# Mutational analysis of a minibinder against a DUF6985 protein

The target was a DUF6985 domain-containing protein from Eubacteriales, possibly a single domain of it. Its site spanned strand, helix and loop segments and mixed hydrophobic with basic side chains.

Target sequence: MSKEKFLIWGRAFELNVQYDCYEDEDILPAQKVAFAFFKGEADHILNSDQEIKKYCLENNGAEIGEVIDNIFKYVIPVSIFVKRDEKKHVVAVMCNYKFDIEHGIALLFVNEKLVQIGSQDIVS

Starting 63-residue minibinder: MKKTFKFKIGNYTISVTSENIDLAKVRKEMIKVAIKEGVPIKEGYKEFDKFVDLLDEEEKKQQ

Predicted complex (target, then binder):
């Protein structure tokens, strides 16, 4: 089990890194490269909580109100998921979400850029 | 700096330290305690929100 340290939205986390593969398959070299690039950019691309706050307010503003004072009341990063892709770096930050315990939130990064925030289904 | 925070849910007291915190585990534990104590789950979330606020205040003091 591989754990890595991240600074996410101003707080340090130690998260498991999970690679998309079947039980009897090896992790692709491309997946290790994708994680290495993601980790190298993590402080930059995981610094701002503006996009995740926007997501929460758009989906659950009725429960939250107009302002989120601390994102970690609602969203907690719990693991990193590296998709199986040989052409692109596809990495997701998997989070628990107060308002959807079953599906959570995933922040999907492609080539070290945030492209989508949604439920865990967006990483399938 | 390690600080211990204490929170009461029903009649049970939870102690949480500020070092190497697993926030998801703390929230899960507070919800479990609320269920075990027979109080509304929102009391567990309320105490978690207090903990998150206290952590943020503590981190600002160290800047």
């Amino acid at each position: 089990m591989s754990k890595e340290k991240f600074l996410i939205w101003g707080r340090a986390f130690e998260l498991n890194v999970q690679y998309d593969c079947y039980e009897d398959e090896d992790i692709l070299p491309a997946q290790k490269v994708a994680f290495a690039f993601f980790k190298g950019e993590a402080d930059h691309i995981l610094n701002s909580d503006q996009e995740i706050k926007k997501y929460c307010l758009e989906n659950n503003g009725a429960e939250i109100g107009e302002v989120i004072d601390n994102i970690f009341k609602y969203v907690i990063p719990v693991s990193i998921f590296v998709k199986r892709d040989e052409k692109k770096h596809v990495v997701a930050v998997m989070c628990n979400y107060k308002f959807d315990i079953e599906h959570g939130i995933a922040l999907l990064f492609v080539n070290e850029k945030l492209v989508q925030i949604g439920s865990q289904d967006i990483v399938s | 700096m390690k600080k211990t925070f204490k929170f009461k849910i029903g009649n049970y007291t939870i102690s949480v330290t500020s070092e190497n915190i697993d926030l998801a585990k703390v929230r899960k534990e507070m919800i479990k305690v609320a269920i075990k104590e027979g109080v509304p789950i929102k009391e567990g979330y309320k105490e978690f929100d207090k903990f998150v606020d206290l952590l943020d205040e503590e981190e600002k003091k160290q800047q």

All structures and outcomes were computed rather than measured. Each mutant was built on, and compared with, the best binder so far, termed the template.

## 1. Ala24Gly/Phe48Thr

Binder Ala24, in helix 1, grazed target Ile76, Val78 and Asn96, while binder Phe48, in helix 2, rested on target Ile76. Predicted affinity fell sharply, and no reliable binding pose emerged. Glycine may have loosened the helix, or threonine may have been too small to replace the ring.

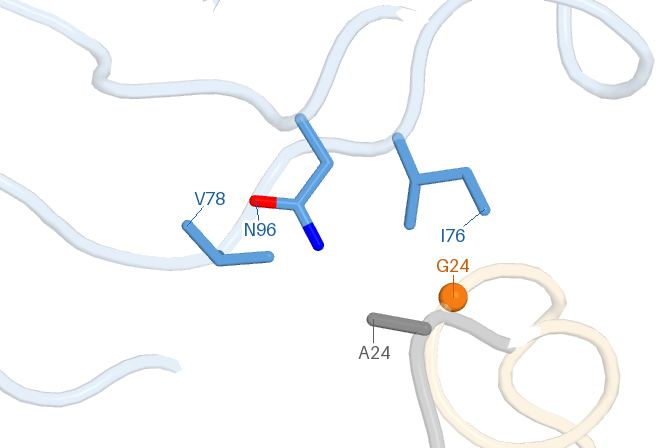
Ala24Gly overlaid on the template pose, with the old side chain gray, the new residue orange and target Ile76, Val78 and Asn96 blue. Dashes in these pictures mark polar contacts in a single prediction; the description keeps to bonds found in a majority of the models.

## 2. Leu23Gln/Tyr45Phe

Binder Leu23, in helix 1, sat among target Arg11, Phe13, Phe72 and Ile76, and binder Tyr45, in helix 2, lay against target Lys98. Modelled binding was far weaker than the template's. The binder could not be placed with confidence. A polar amide would plausibly suit this largely hydrophobic patch poorly, although the tyrosine hydroxyl was removed at the same time.

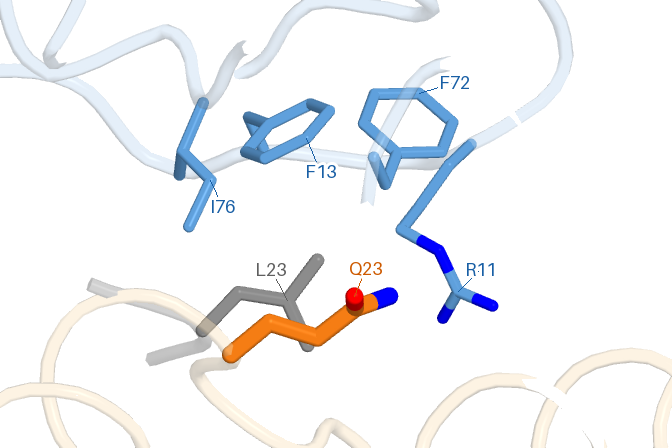
Leu23Gln overlaid on the template pose, with target Arg11, Phe13, Phe72 and Ile76.

## 3. Val52Ile

Binder Val52, in helix 2, contacted target Asn70, Phe72 and Lys73. The mutant was predicted to bind more tightly and became the template. Ile52 kept the same partners, so its extra carbon probably filled the available space more completely.

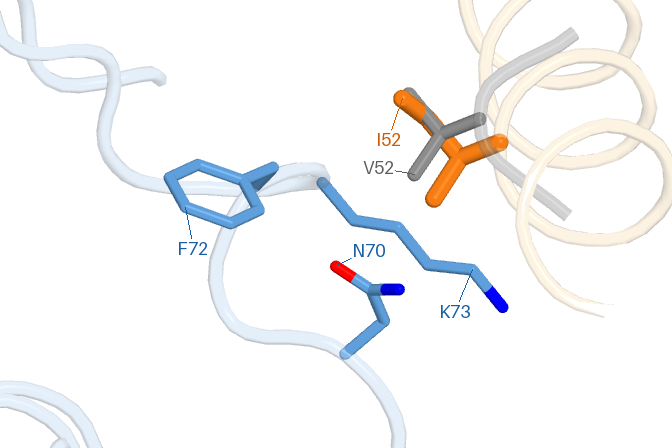
Val52Ile with target Asn70, Phe72 and Lys73.

## 4. Asp49Glu/Glu59Pro

In binder helix 2, Asp49 touched target Lys73, and Glu59 formed a salt bridge with target Arg11. The pair made computed binding much worse and left the pose unresolved. Proline cannot form that bridge and disrupts helices, making it a likelier cause than the conservative Asp49Glu.

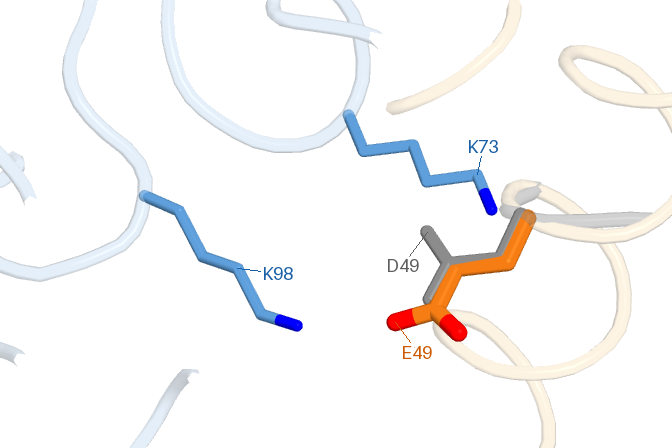
Asp49Glu overlaid on the template pose, with target Lys73 and Lys98.

## 5. Lys28Glu

Binder Lys28, in helix 1, had no persistent target contact. Predicted binding was preserved, and the template was unchanged. Glu28 also stayed clear of the target, presumably explaining why the charge reversal mattered little.

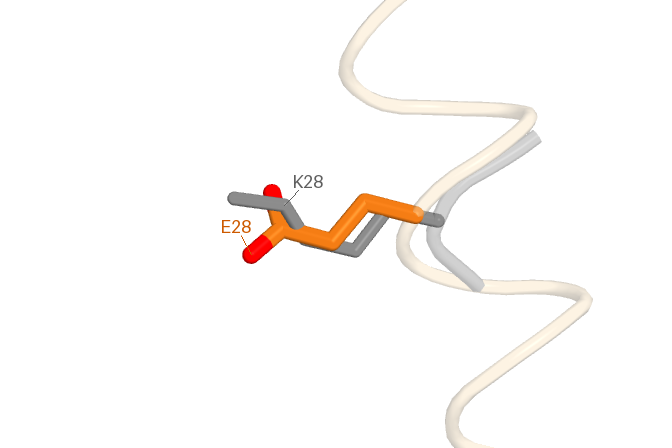
Lys28Glu, with no target residue near enough to draw.

## 6. Ile21Glu/Leu23Val

Ile21, in a binder loop, brushed target Arg11, while binder Leu23 engaged target Arg11, Phe13, Phe72 and Ile76. Expected affinity dropped steeply, with no dependable pose. The shorter valine may have underfilled the patch, though the new loop charge could also have contributed.

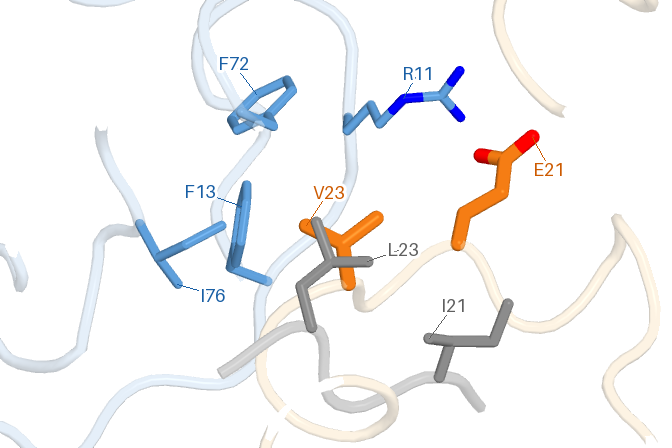
Ile21Glu/Leu23Val with target Arg11, Phe13, Phe72 and Ile76.

## 7. Phe48Trp

Binder Phe48 leaned on target Ile76. Modelled binding was stronger than the template's, and the mutation was carried forward. Trp48 covered target Lys73 and Ile76 and hydrogen-bonded to the backbone of target Phe72. The indole offers a broader face and an NH donor that phenylalanine lacks, and both probably helped. Elsewhere, binder Arg27 gained a hydrogen bond to target Asn96, binder Ile41 reached target Ile101, and binder Asp49 formed a salt bridge with target Lys98.

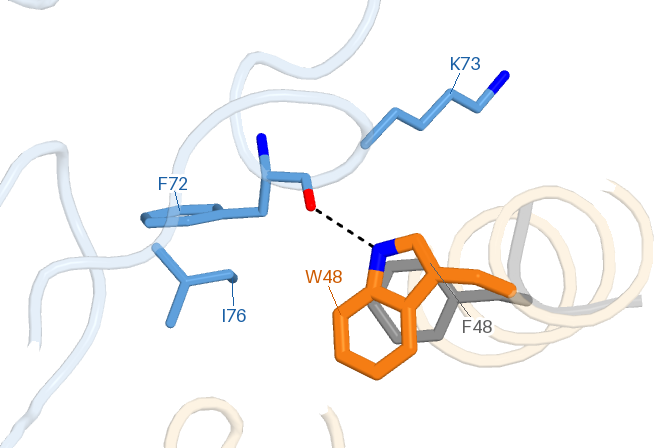
Phe48Trp with target Phe72, Lys73 and Ile76.

## 8. Ile21Thr/Leu23Phe

In this template, binder Ile21 had no lasting target contact, and binder Leu23 met target Arg11, Phe72 and Ile76. The mutant was predicted to bind more loosely. It adopted a different pose in which neither new residue consistently touched the target, suggesting that the rigid ring fitted poorly in leucine's place.

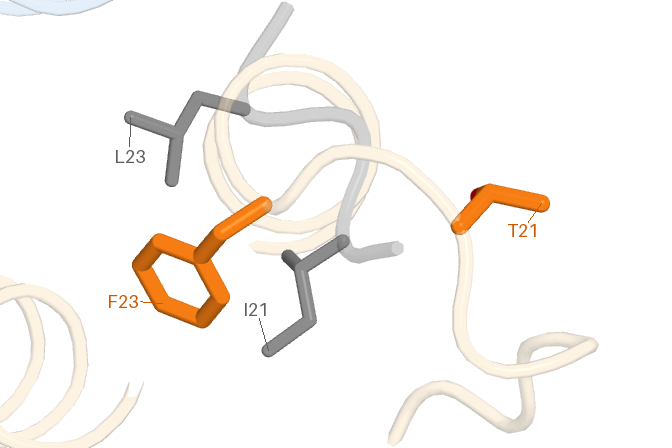
Ile21Thr/Leu23Phe, with the template overlaid on the mutant pose and no target residue near enough to draw.

## 9. Ala24Leu/Ile31Leu

Both residues, in binder helix 1, made only glancing contacts: Ala24 with target Phe13, Ile76, Pro77 and Val78, and Ile31 with target Asn96 and Ile101. The pair improved computed binding and was retained. Leu24 settled against target Phe13, Ile76 and Val78, whereas Leu31 had no stable target partner, and binder Leu23 and Arg27 lost contact with target Ile76. Longer reach from position 24 onto the hydrophobic strand residues was the likely benefit, although it was not isolated.

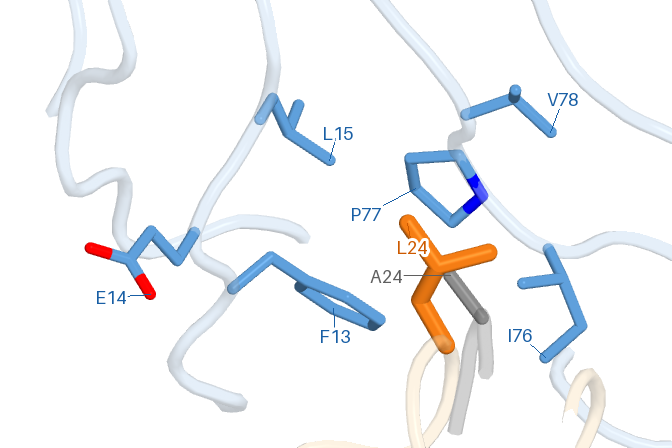
Ala24Leu with target Phe13, Glu14, Leu15, Ile76, Pro77 and Val78.

## 10. Lys28Glu/Lys32Ser

Neither lysine, both in binder helix 1, touched the target consistently. Predicted binding was enhanced, and this mutant became the template. The new residues likewise stayed off the target, but other contacts shifted. Binder Leu23 regained target Ile76, binder Leu24 exchanged target Phe13 for Asn96, and binder Trp48 added a hydrogen bond to the backbone of target Lys73. Binder Asp22 and Lys25 lost polar links to target Glu14. Because Lys28Glu alone had been neutral, Lys32Ser or the newer background may have mattered, but the contacts gave no clear explanation.

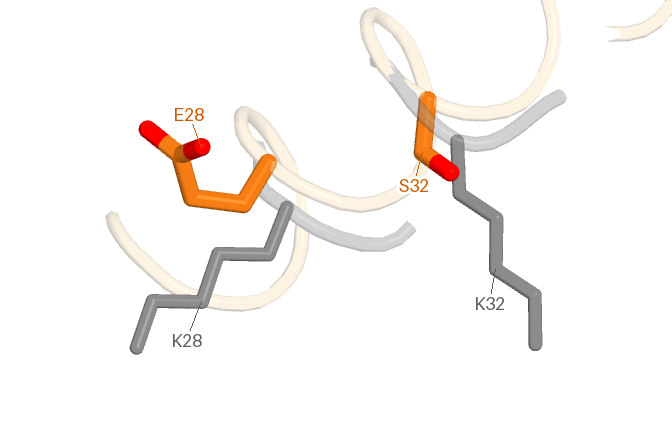
Lys28Glu/Lys32Ser, with the template overlaid on the mutant pose and no target residue near enough to draw.

## 11. Arg27Ala/Ile52Pro

Binder Arg27, in helix 1, hydrogen-bonded to target Asn96, and binder Ile52 lay against target Asn70, Phe72 and Lys73. Predicted affinity worsened greatly, and no credible pose was found. Proline probably distorted helix 2 at the interface, although truncating the arginine may have added to the loss.

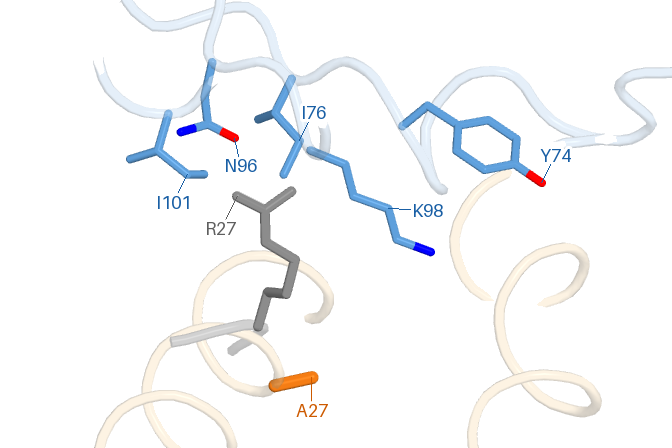
Arg27Ala overlaid on the template pose, with target Tyr74, Ile76, Asn96, Lys98 and Ile101.

## 12. Arg27Leu/Gly44Ala

Binder Arg27 again began with its bond to target Asn96, while Gly44, in binder helix 2, had no regular target partner. Modelled binding was stronger than the template's, and both mutations were kept. Leu27 rested on target Ile76 and Asn96. Binder Tyr45 now hydrogen-bonded to that asparagine and, along with binder Ile41, contacted target Ile101. Binder Asp53 no longer sat near the like-charged target Asp69, while binder Leu24 and Trp48 lost the contacts gained in mutant 10. Leucine may have extended the hydrophobic face and alanine may have steadied the helix, but their effects were not separated.

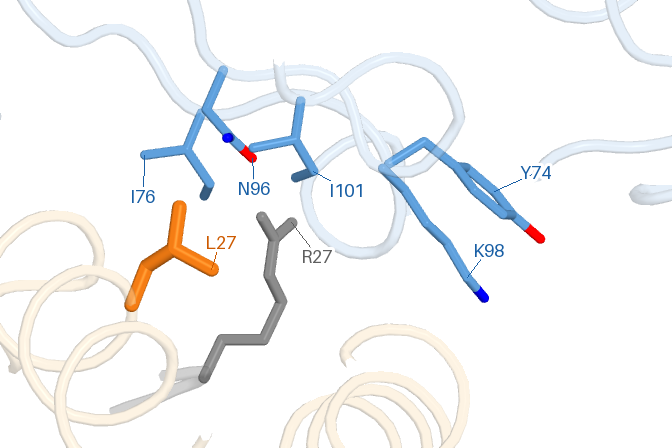
Arg27Leu with target Tyr74, Ile76, Asn96, Lys98 and Ile101.

## 13. Tyr45Glu

Binder Tyr45 hydrogen-bonded to target Asn96 and lay across target Lys98 and Ile101. The mutation made computed binding much worse. Glu45 touched target Lys98 and Phe99 but neither Asn96 nor Ile101. Among other rearrangements, binder Leu23 lost target Arg11 and Ile76. A negative charge near the target lysine apparently could not replace the aromatic ring's packing.

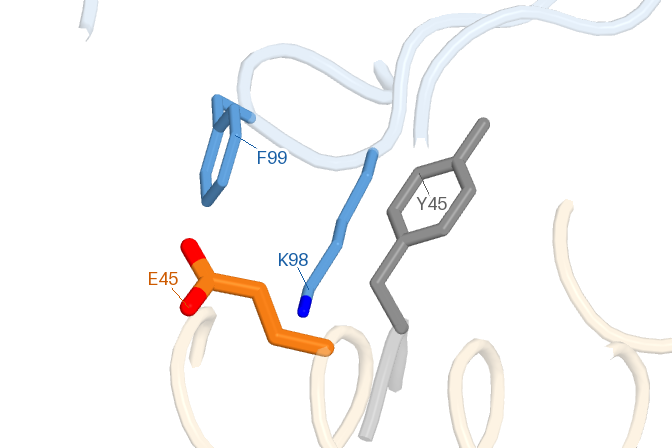
Tyr45Glu with target Lys98 and Phe99, the template overlaid on the mutant pose.

## 14. Ile41Phe/Lys60Arg

In binder helix 2, Ile41 touched target Ile101, while Lys60 made no sustained target contact. Predicted binding was maintained, and neither mutation was adopted. Phe41 kept the same partner and Arg60 gained none, suggesting that extra bulk at position 41 was tolerated but unneeded.

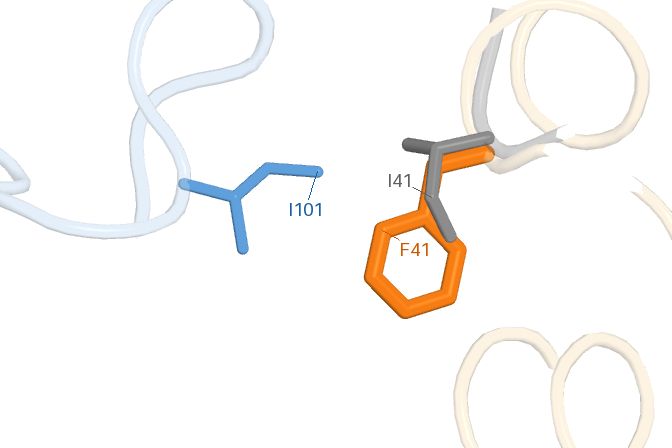
Ile41Phe with target Ile101.

## 15. Leu23Glu/Ile52Val

Binder Leu23 contacted target Arg11, Phe13, Phe72 and Ile76, and binder Ile52 contacted target Asn70, Phe72 and Lys73. Expected affinity fell markedly, and the pose became uncertain. Burying a carboxylate among hydrophobic residues was probably costly despite the nearby arginine, and Ile52Val also reversed an earlier favorable mutation.

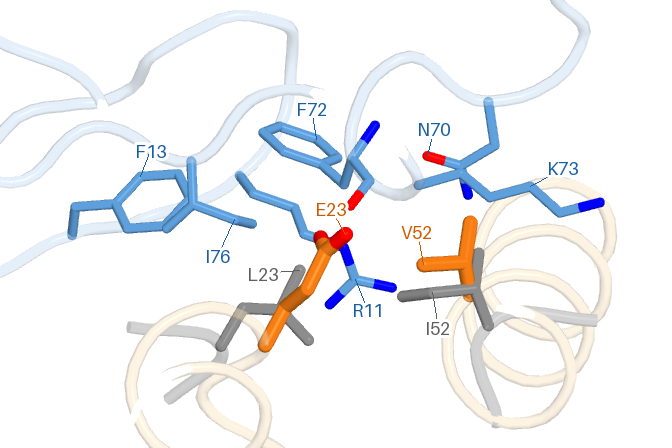
Leu23Glu/Ile52Val overlaid on the template pose, with target Arg11, Phe13, Asn70, Phe72, Lys73 and Ile76.

## 16. Ile41Thr/Tyr45Phe

Binder Ile41 and Tyr45 both touched target Ile101, and the tyrosine also engaged target Lys98 and Asn96. Modelled binding was on par with that of the template, which was retained. Thr41 still met target Ile101, and Phe45 kept the ring contacts without the hydrogen bond. Together with mutant 13, this suggested that the ring mattered more than the hydroxyl. It also pointed to Leu23Gln as the main liability in mutant 2, albeit on a different template.

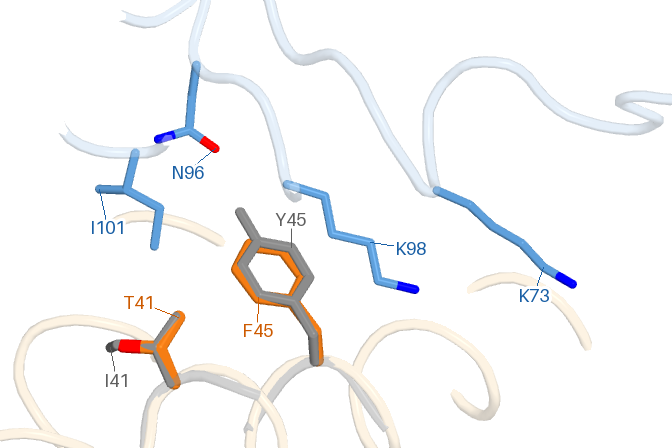
Ile41Thr/Tyr45Phe with target Lys73, Asn96, Lys98 and Ile101.

## 17. Met30Phe

Binder Met30, in helix 1, lacked a stable target contact. The mutant was predicted to bind much like the template and was not carried forward. Phe30 also remained outside the interface, so its ring presumably offered the target nothing new.

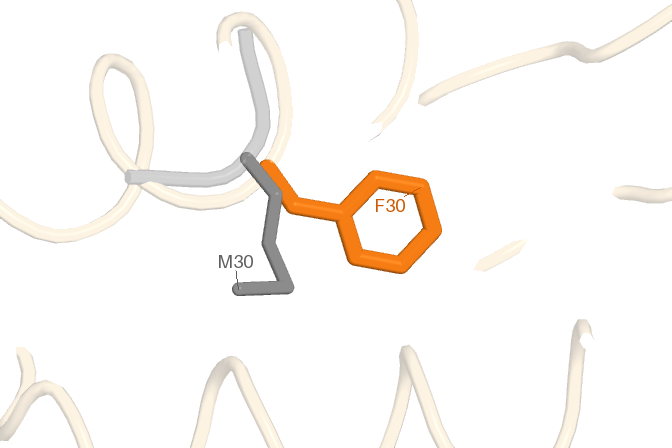
Met30Phe, with no target residue near enough to draw.

## 18. Leu23Phe/Leu27Ile

Binder Leu23 sat among target Arg11, Phe13, Phe72 and Ile76, and binder Leu27 covered target Ile76 and Asn96. The pair made computed binding far worse. Phe23 lost target Phe72, Ile27 only skimmed its two partners, and binder Tyr45 lost its hydrogen bond to target Asn96. Both replacements were hydrophobic, so side-chain shape was the likely problem at one or both positions.

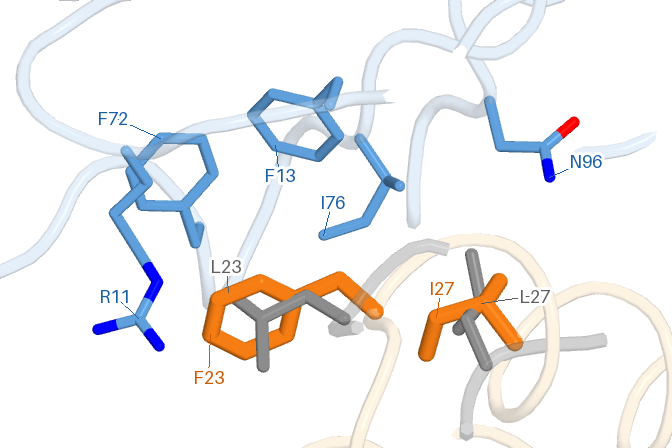
Leu23Phe/Leu27Ile with target Arg11, Phe13, Phe72, Ile76 and Asn96.

## Final design and interface preferences

Mutant 12 was the best design overall, carrying Ala24Leu/Arg27Leu/Lys28Glu/Ile31Leu/Lys32Ser/Gly44Ala/Phe48Trp/Val52Ile. Its interface was modelled with confidence, and its predicted binding was far better than that of the starting design.

Final sequence: MKKTFKFKIGNYTISVTSENIDLLKVLEEMLSVAIKEGVPIKEAYKEWDKFIDLLDEEEKKQQ

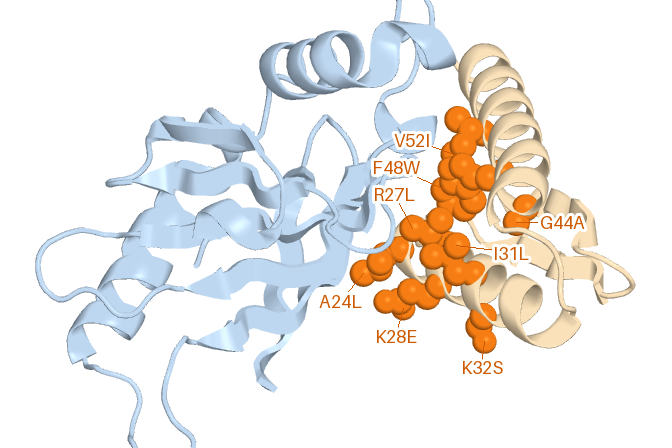
The final complex, with the target pale blue, the binder pale orange and side chains that differ from the start as orange spheres.

The predictions favored a row of leucines at binder positions 23, 24 and 27, covering target Phe13, Phe72, Ile76 and Val78. On helix 2, they favored tryptophan at 48 for packing and a hydrogen bond to the target Phe72 backbone, isoleucine at 52 against target Asn70, Phe72 and Lys73, and an aromatic ring at 45 against target Lys98 and Ile101. Around this core, binder Asp49, Asp53 and Glu59 paired with target Lys98, Lys73 and Arg11, respectively, and binder Asp56 hydrogen-bonded to target Asn70. Binder positions 30, 41 and 60 tolerated the replacements tried.

The predictions disfavored glutamate at binder position 45 and every mutant that replaced binder Leu23, although each of the latter carried a second mutation. With the same caveat, they argued against proline in helix 2 and against shrinking the side chains at binder positions 24 and 48.